User: The target is an AlpA family phage regulatory protein from Bradyrhizobium.

Target sequence: MIEASEHVEDELAKSASTKSGPRRMLNEAQVLAIVPVSPVTLWRMEKTGRFPRGSVITPNRKVWFEDEVIAWQNEINGRARGRPNHPSGSKS

Starting antibody Fv, with its heavy (H:) and light (L:) chains each numbered sequentially: VH: QVQLVQSGAEVKKPGASVKVSCKASGYTFTDFYINWVRQAPGQGLEWIGVIDALTGTTWLDQKFKDRVTITVDKSTSTAYMELSSLRSEDTAVYYCARGSEESGGMAYWGQGTLVTVSS VL: EIVLTQSPATLSLSPGERATLSCRASESLLVLGINEFNWFQQKPGQPPKLLIHAASSLASGVPSRFSGSGSGTDFTLTISSLEPEDFAVYFCQQDLKNPLTFGGGTKVEIK

A model of the two together, with the target as the first chain:
């Protein structure tokens, strides 16, 4: 289908357009203000691949790139509008 | 292999403070959160708060916010919970608990520390 | 705060019988296809022991007679055939939203 390939290119263009300048980083508290789950749920989402991985930038600091969190939010929003969720969630 | 070993029982008077320790072994301490949970005699379980062992960031149940401090010492792989302005209602067994990658935040538990508050 | 309501408060049964325990959450615990919901067993003088995570996944070392089911707000723990060591208190627990909360417990006792 021709429209499917055009739609994919539009989504890729949106994703690609976010990457040329300096990237804002968020700490744990800032991420949790955006993603309304418990800290232990966020940690488990990260460990199981259901949320972007953070980076340890000093021995006491972990950060996430804001653009990756936004991309994740957009992916979740796209699922809610365009595709049904699995009834029981992913197995792994 | 994962072990959480807590400090011994404490007897305190109302108005005092108590500091319970939780020494972790068998894993990389900074990779996991540590929860604190208490249980009054014959009662259910009550979550107090949690700490990220890497960053030291804490999240506390609002009812304890002004009286509880949760900390870690990375050099000894030990978490601490200090509860101040003790009341008789604070008599409970206090537990530390760590999650696993697959499960919720409380797959591994310390043995518990009985804190008795009596006048 | 998410309230977890367990029923019954006490379940009096004999060894070999099936136990069915219920937990109802005040709001859905389903996040991106996974329920942030656990079951624990506790015997006197011991810390709680994790039995079930993600509503239906058996924790390591837990016998297969234990099973969990349900999604969203209604969850069930089933013990297919009670063994003597299964007479204990069972708690449900949610990880979705701070403060983390437990149900009030169901005591499974010998009839």
């Amino acid at each position: 289908m021709i429209e499917a390939s055009e739609h994919v290119e539009d989504e890729l263009a949106k994703s690609a357009s976010t990457k040329s300048g300096p990237r804002r980083m968020l700490n744990e508290a800032q991420v949790l203000a955006i993603v309304p789950v418990s800290p232990v749920t966020l940690w488990r989402m990260e460990k199981t691949g259901r949320f972007p991985r953070g980076s340890v930038i000093t021995p006491n600091r972990k950060v996430w790139f804001e653009d990756e969190v936004i991309a994740w939010q957009n992916e979740i929003n796209g699922r809610a509008r365009g595709r049904p969720n699995h009834p029981s969630g992913s197995k792994s | 292999q994962v072990q959480l070993v807590q400090s011994g029982a404490e007897v305190k008077k109302p108005g005092a403070s108590v500091k319970v320790s939780c020494k972790a072994s068998g894993y990389t301490f900074t990779d996991f959160y540590i929860n604190w949970v208490r249980q009054a005699p014959g009662q259910g379980l009550e979550w107090i708060g949690v700490i990220d062992a890497l960053t030291g960031t804490t999240w506390l149940d609002q009812k304890f916010k002004d009286r509880v401090t949760i900390t870690v010492d990375k050099s000894t792989s030990t978490a601490y919970m200090e509860l101040s302005s003790l009341r008789s209602e604070d008599t409970a067994v206090y537990y530390c608990a760590r999650g696993s990658e697959e499960s919720g935040g409380m797959a591994y538990w310390g043995q518990g520390t009985l804190v008795t508050v009596s006048s | 705060e998410i309230v977890l309501t367990q029923s019954p408060a006490t379940l009096s049964l004999s060894p070999g019988e099936r136990a069915t325990l219920s937990c109802r959450a005040s709001e859905s615990l389903l996040v991106l296809g996974i329920n942030e919901f656990n079951w624990f067993q506790q015997k006197p003088g011991q810390p709680p022991k994790l039995l079930i995570h993600a509503a239906s996944s058996l924790a390591s070392g837990v016998p297969s007679r234990f099973s969990g089911s349900g999604s969203g707000t209604d969850f069930t723990l089933t013990i297919s055939s009670l063994e003597p060591e299964d007479f204990a208190v069972y708690f449900c627990q949610q990880d979705l939203k701070n403060p983390l909360t437990f149900g009030g417990g169901t005591k499974v006792e010998i009839k």

Reply: All structures and binding changes discussed here are computed predictions, not laboratory observations.

User: After H:T55H, how well does this antibody bind?

Reply: Probably far less well than before. H:Thr55 rests against the target's Glu28 and hydrogen-bonds to it. With histidine, no reliable bound arrangement emerges, so the new contacts cannot be read. The ring may be too bulky for a spot that suits a small hydroxyl side chain.

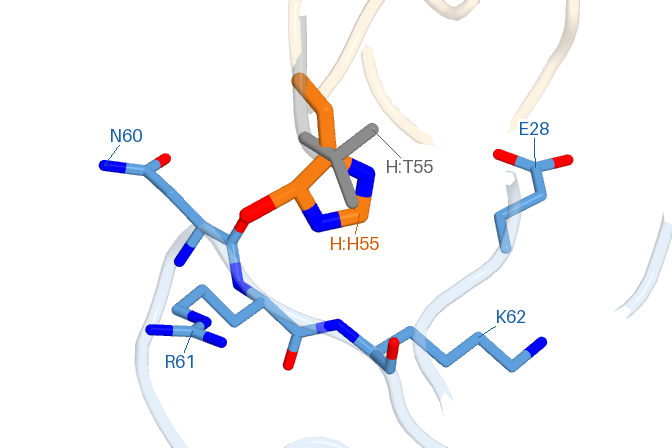
H:T55H near the target's Glu28, Asn60 and Lys62, with the old side chain gray, the new one orange and target residues blue. Throughout, dashed lines are the polar contacts of just the one model drawn; the text counts only contacts that most of the models share.

User: If the H:T57L mutant were built, would it beat the starting design?

Reply: Probably not; it would fall short. H:Thr57 also hydrogen-bonds to the target's Glu28. Leucine lies against Glu28 and Ala29 but cannot make that bond, and H:Tyr33 loses touch with the target's Trp43. In this design, the nonpolar contact seems a poor trade for the hydrogen bond.

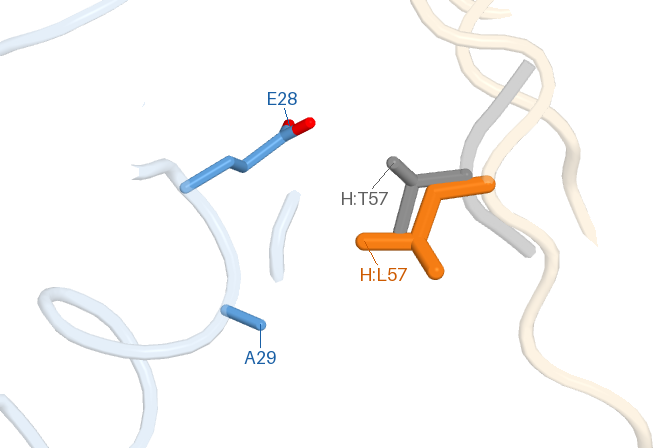
H:T57L beside the target's Glu28 and Ala29.

User: Is L:I34F a gain or a loss for binding?

Reply: A large predicted loss. L:Ile34 leans on the target's Arg50. An aromatic ring can in principle stack on arginine, but this mutant has no dependable docked structure, leaving the cause unclear.

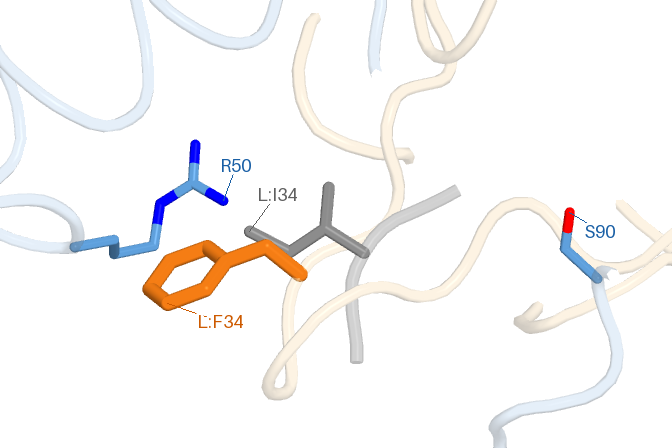
L:I34F with the target's Arg50 and Ser90.

User: Should L:L32I go into affinity maturation?

Reply: No; it is predicted to undermine binding. Isoleucine meets the target's Trp72 and Ile76 just as leucine does, so the local contacts do not explain the drop. Farther off, L:Asn98 reaches the target's Ser38 while H:Thr57 loses its bond to Glu28. Branching closer to the backbone may shift how the antibody sits.

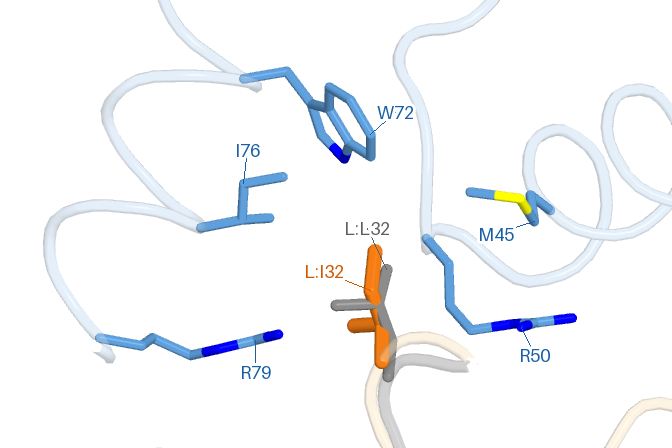
L:L32I among the target's Arg50, Trp72 and Ile76.

User: How would binding shift with H:D52N?

Reply: It would probably strengthen. H:Asp52 puts a negative charge next to the target's Glu28. Asparagine is similar in size but neutral, and hydrogen-bonds to that glutamate, plausibly turning repulsion into attraction.

H:Tyr33 also settles against Glu28 and bonds to the backbone of the target's Pro39, while H:Leu54 reaches its Asn60. The gain comes despite H:Thr55 losing its bond to Glu28, and H:Asp31 and H:Phe32 leaving Trp43. This mutant becomes the best design so far.

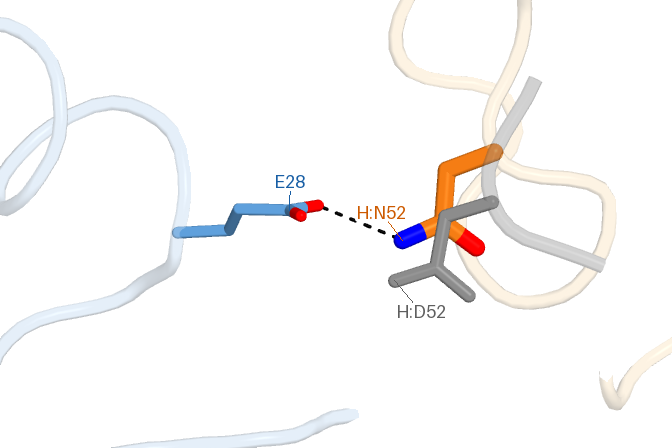
H:D52N next to the target's Glu28.

User: Would L:D95Q tighten the grip on the target?

Reply: No, predicted binding stays roughly where it was. Glutamine keeps the backbone hydrogen bonds to the target's Ser38 and Thr41 and the contact with Val40, but gives up the salt bridge to Arg44. Either that bridge adds little, or shifts elsewhere compensate, such as H:Phe32 and H:Glu101 meeting the target's Trp43. The substitution is not carried forward.

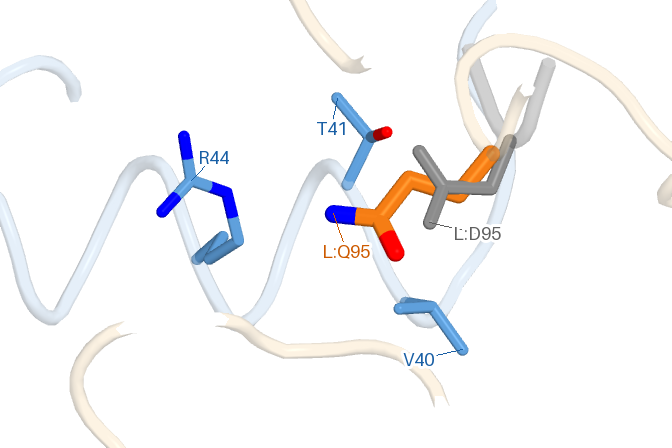
L:D95Q with the target's Val40, Thr41 and Arg44.

User: How well does the antibody bind after H:Y33N?

Reply: Probably much less well than the best design so far. H:Tyr33 lies against the target's Glu28, Pro39 and Trp43, and hydrogen-bonds to Glu28 and the Pro39 backbone. The asparagine mutant yields no trustworthy complex. Although polar, asparagine presumably lacks the reach and broad surface of tyrosine.

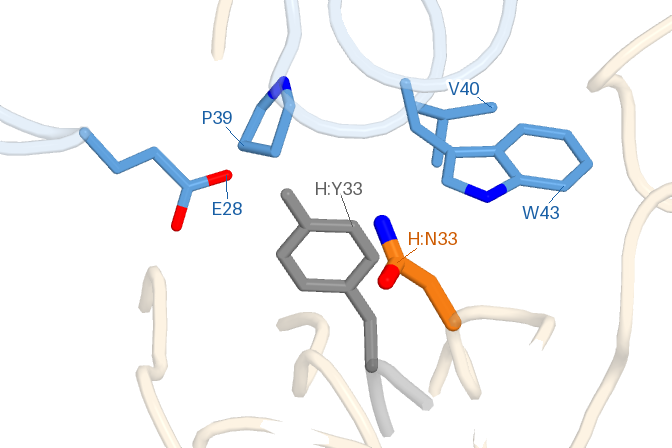
H:Y33N facing the target's Glu28, Pro39, Val40 and Trp43.

User: Would an H:L54T mutant outdo the best design so far?

Reply: No, it is expected to bind more weakly. Leucine touches the target's Asn60, whereas the shorter threonine touches Val56. Some contacts appear elsewhere, including with Trp43, but H:Tyr33 loses its bond to the Pro39 backbone, and L:Val31 lets go of the target's Met45 and Arg50. Leucine may help seat both chains.

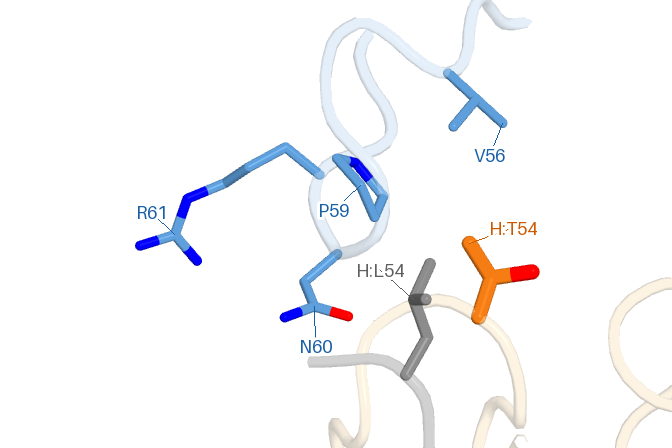
H:L54T near the target's Val56, Pro59 and Asn60.

User: Does L:L32N count as a gain or a loss?

Reply: Seemingly a heavy loss. In the best design so far, L:Leu32 nestles against the target's Arg50 and Ile76. Asparagine only grazes these and Trp72. Neighboring L:Val31 loses its hold on Met45 and Arg50, and H:Leu54 leaves Asn60. A polar amide appears ill suited to this largely hydrophobic patch.

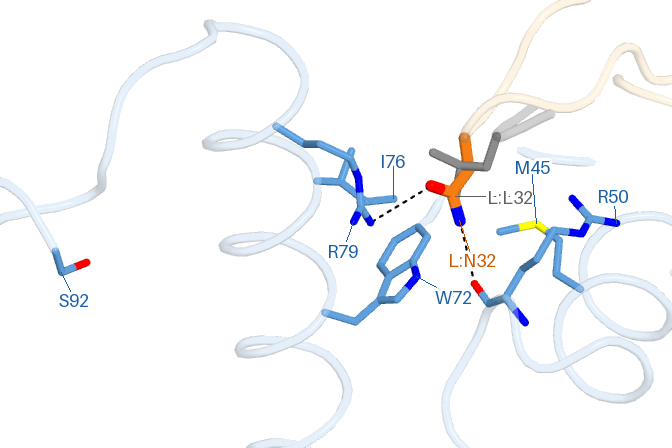
L:L32N among the target's Met45, Arg50, Trp72 and Ile76.

User: Should H:T55L and L:L32F go forward together?

Reply: No; the pair is predicted to weaken binding severely. Beforehand, H:Thr55 only brushes the target's Glu28 and Asn60, while L:Leu32 sits against Arg50 and Ile76. The double mutant finds no convincing placement. Both substitutions add bulk, so crowding is possible, but neither can be blamed individually.

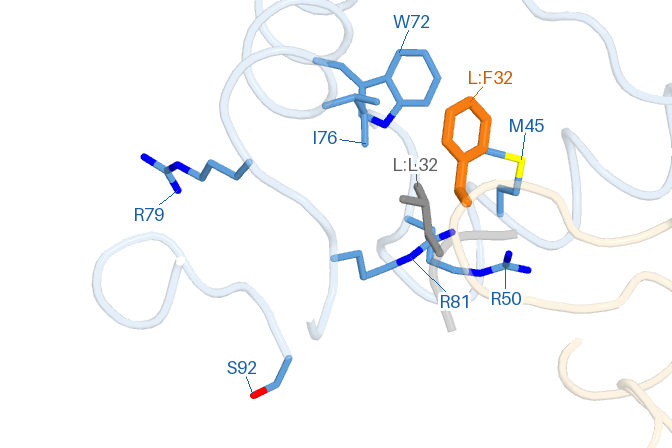
L:L32F with the target's Arg50, Trp72, Ile76 and Arg79.

User: What would H:Y33D combined with L:L32D do to binding?

Reply: It would likely weaken it greatly. H:Asp33 gives up the tyrosine's contacts and brings a like charge close to the target's Glu28. L:Asp32 keeps touching Arg50 and forms a salt bridge with Arg79, but loses Ile76, while L:Leu96 parts from the target's Val37. The new bridge does not rescue the pair, and either substitution could contribute to the loss.

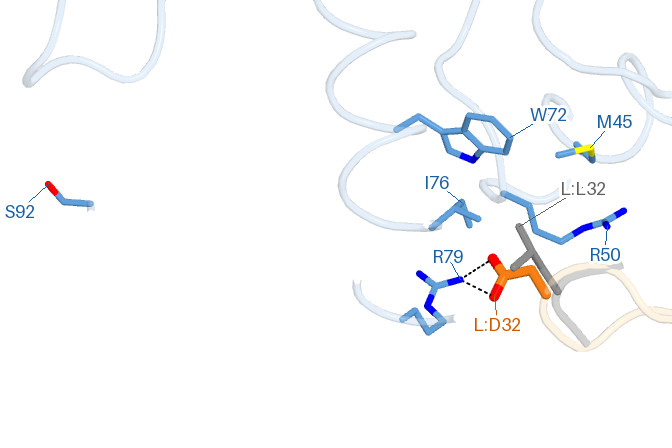
L:L32D near the target's Arg50, Ile76 and Arg79.

User: Would H:S103N together with L:I34F strengthen the grip?

Reply: Yes, the prediction is for stronger binding. H:Asn103 keeps the backbone hydrogen bond that serine makes to the target's Arg44. L:Phe34 lies against Arg50, where isoleucine touches both Thr48 and Arg50. L:Glu36 loses some close contact with Arg44.

These contacts do not account for the gain. L:I34F fares badly alone in the starting design, so its effect may depend on H:Asn52 or H:Asn103, and neither new substitution can take sole credit. Both are kept, with H:D52N, in the best design so far.

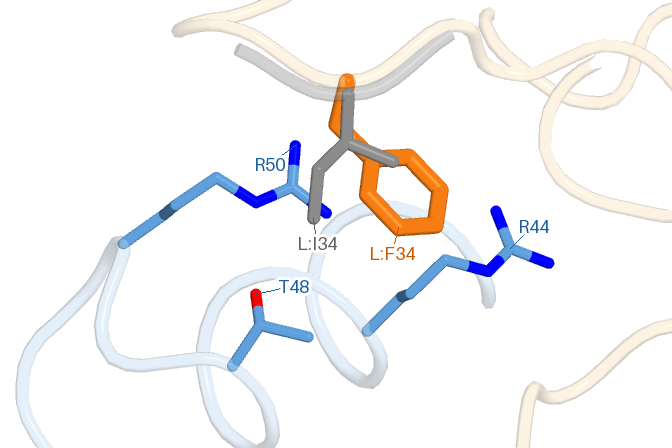
L:I34F beside the target's Arg44, Thr48 and Arg50.

User: After L:E36F, how well does it bind?

Reply: Probably far worse. L:Glu36 touches the target's Thr41 and forms salt bridges with Arg44 and Arg50. With phenylalanine, the complex cannot be modelled with any assurance. The likely problem is a bulky, uncharged ring replacing the carboxylate that balances those arginines.

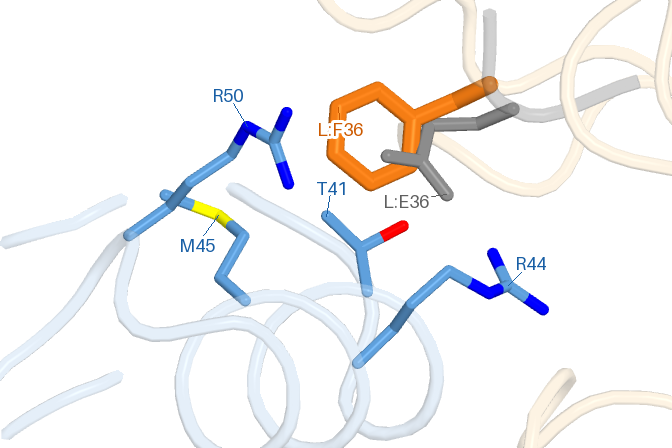
L:E36F with the target's Thr41, Arg44 and Arg50.

User: Would a mutant carrying H:S100G and L:L96R beat the best design so far?

Reply: Probably not; it would fall well short. Serine and glycine at H:100 both merely skim the target's Trp43. L:Arg96 preserves the backbone-to-backbone bond with Ser38 but loses leucine's contact with Val37.

H:Tyr33, H:Leu54 and H:Asn103 also lose contacts, though H:Asp31, H:Phe32 and H:Lys74 gain some. Glycine could loosen the loop, or arginine could suit the nonpolar Val37 poorly; the pair cannot separate these possibilities.

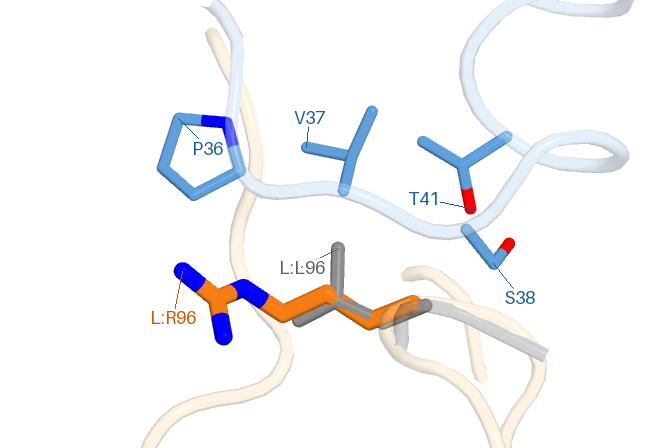
L:L96R near the target's Pro36, Val37 and Ser38.

User: Is H:S100D a gain or a loss?

Reply: Apparently a loss. Like serine, aspartate hardly reaches the target's Trp43, so direct contacts offer no explanation. H:Phe32 gains Trp43 and H:Lys74 bonds to the target's Pro59 backbone, but H:Leu54 leaves Asn60, L:Val31 leaves Met45 and L:Leu32 leaves Arg50. The effect may be indirect, through the shape of this heavy-chain loop.

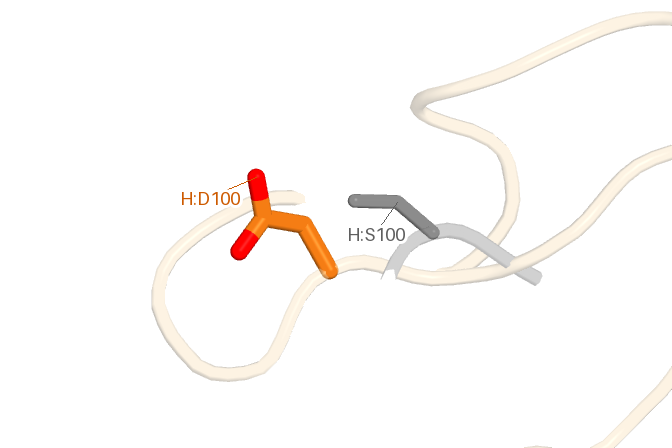
H:S100D, with no target residue near enough to be drawn.

User: Does H:Y33T belong in the maturation round?

Reply: No; it is expected to damage binding badly. Tyrosine touches and hydrogen-bonds to the target's Glu28 and Pro39, whereas threonine makes no lasting contact. As with asparagine and aspartate, a short side chain seems unable to span the gap, even with a hydroxyl of its own.

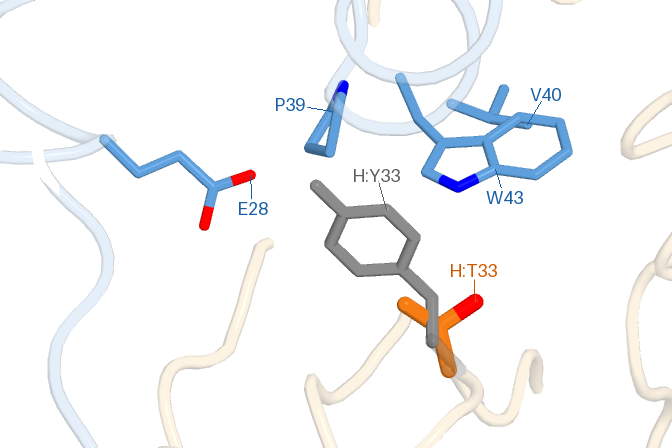
H:Y33T facing the target's Glu28, Pro39, Val40 and Trp43.

User: How would binding respond to L:N98F?

Reply: It would likely weaken sharply. L:Asn98 rests against the target's Ser38, and phenylalanine touches both Ser38 and Pro39. The added contact does not explain the loss, though a large nonpolar ring may fit awkwardly along this edge.

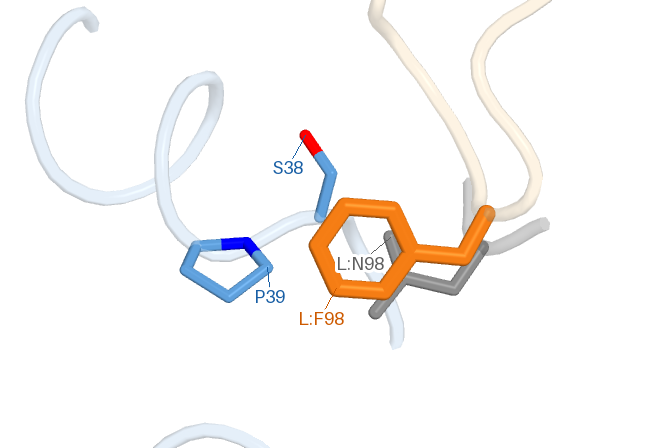
L:N98F beside the target's Ser38 and Pro39.

User: Would H:T57L, made on the best design so far, strengthen the grip?

Reply: Yes, modelled binding improves, and the substitution is kept. H:Thr57 now has no stable contact with the target, and leucine lightly brushes its Glu28 and Ala29. In the starting design, the same substitution costs a hydrogen bond to Glu28; here there is none to lose. That may explain the reversal, although such faint contacts say little about the gain itself.

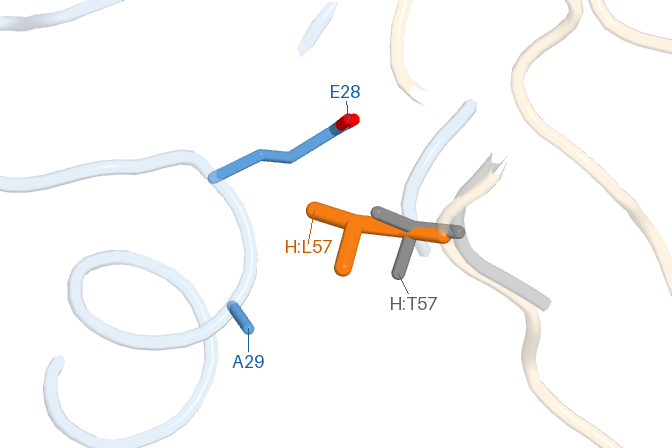
H:T57L with the target's Glu28 and Ala29.

User: Which design comes out best overall?

Reply: The one carrying H:D52N, H:T57L, H:S103N and L:I34F. It is predicted to bind far better than the starting design, with a confidently modelled interface.

Its sequence is: VH: QVQLVQSGAEVKKPGASVKVSCKASGYTFTDFYINWVRQAPGQGLEWIGVINALTGLTWLDQKFKDRVTITVDKSTSTAYMELSSLRSEDTAVYYCARGSEENGGMAYWGQGTLVTVSS VL: EIVLTQSPATLSLSPGERATLSCRASESLLVLGFNEFNWFQQKPGQPPKLLIHAASSLASGVPSRFSGSGSGTDFTLTISSLEPEDFAVYFCQQDLKNPLTFGGGTKVEIK

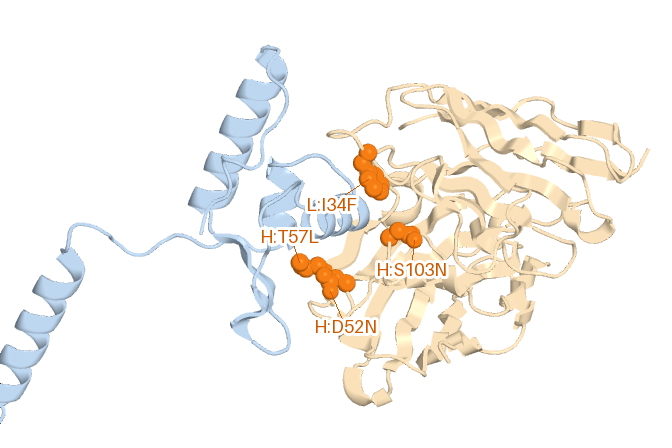
The final complex, with the target pale blue, the antibody pale orange and side chains that differ from the start as orange spheres.

User: What does this target want from a binder?

Reply: Around the target's Glu28, the predictions favor neutral hydrogen-bond donors: asparagine at H:52, and tyrosine at H:33, whose ring also covers Pro39 and Trp43. H:Trp59 lies against the target's Glu28, Leu32 and Pro39, though it is never varied. Leucine is favored at H:54, against Val56 and Asn60, and at H:57 once threonine's hydrogen bond is gone.

At the target's Arg44 and Arg50, they favor the negative charge of L:Glu36, while the charge of L:Asp95 seems optional. Nonpolar L:Val31, L:Leu32 and L:Phe34 together cover Met45, Thr48, Arg50 and Ile76, with the phenylalanine favored only alongside H:Asn52 and H:Asn103. Backbone hydrogen bonds complete the interface, linking L:Asp95 and L:Leu96 to the Ser38 region, H:Asn103 to Arg44 and H:Glu101 to Lys47.

The predictions argue against negative charge beside Glu28, short side chains at H:33, replacing leucine at L:32, aspartate at H:100, and bulky rings at H:55, L:36 or L:98. They also suggest that a substitution's value can reverse as the rest of the antibody changes.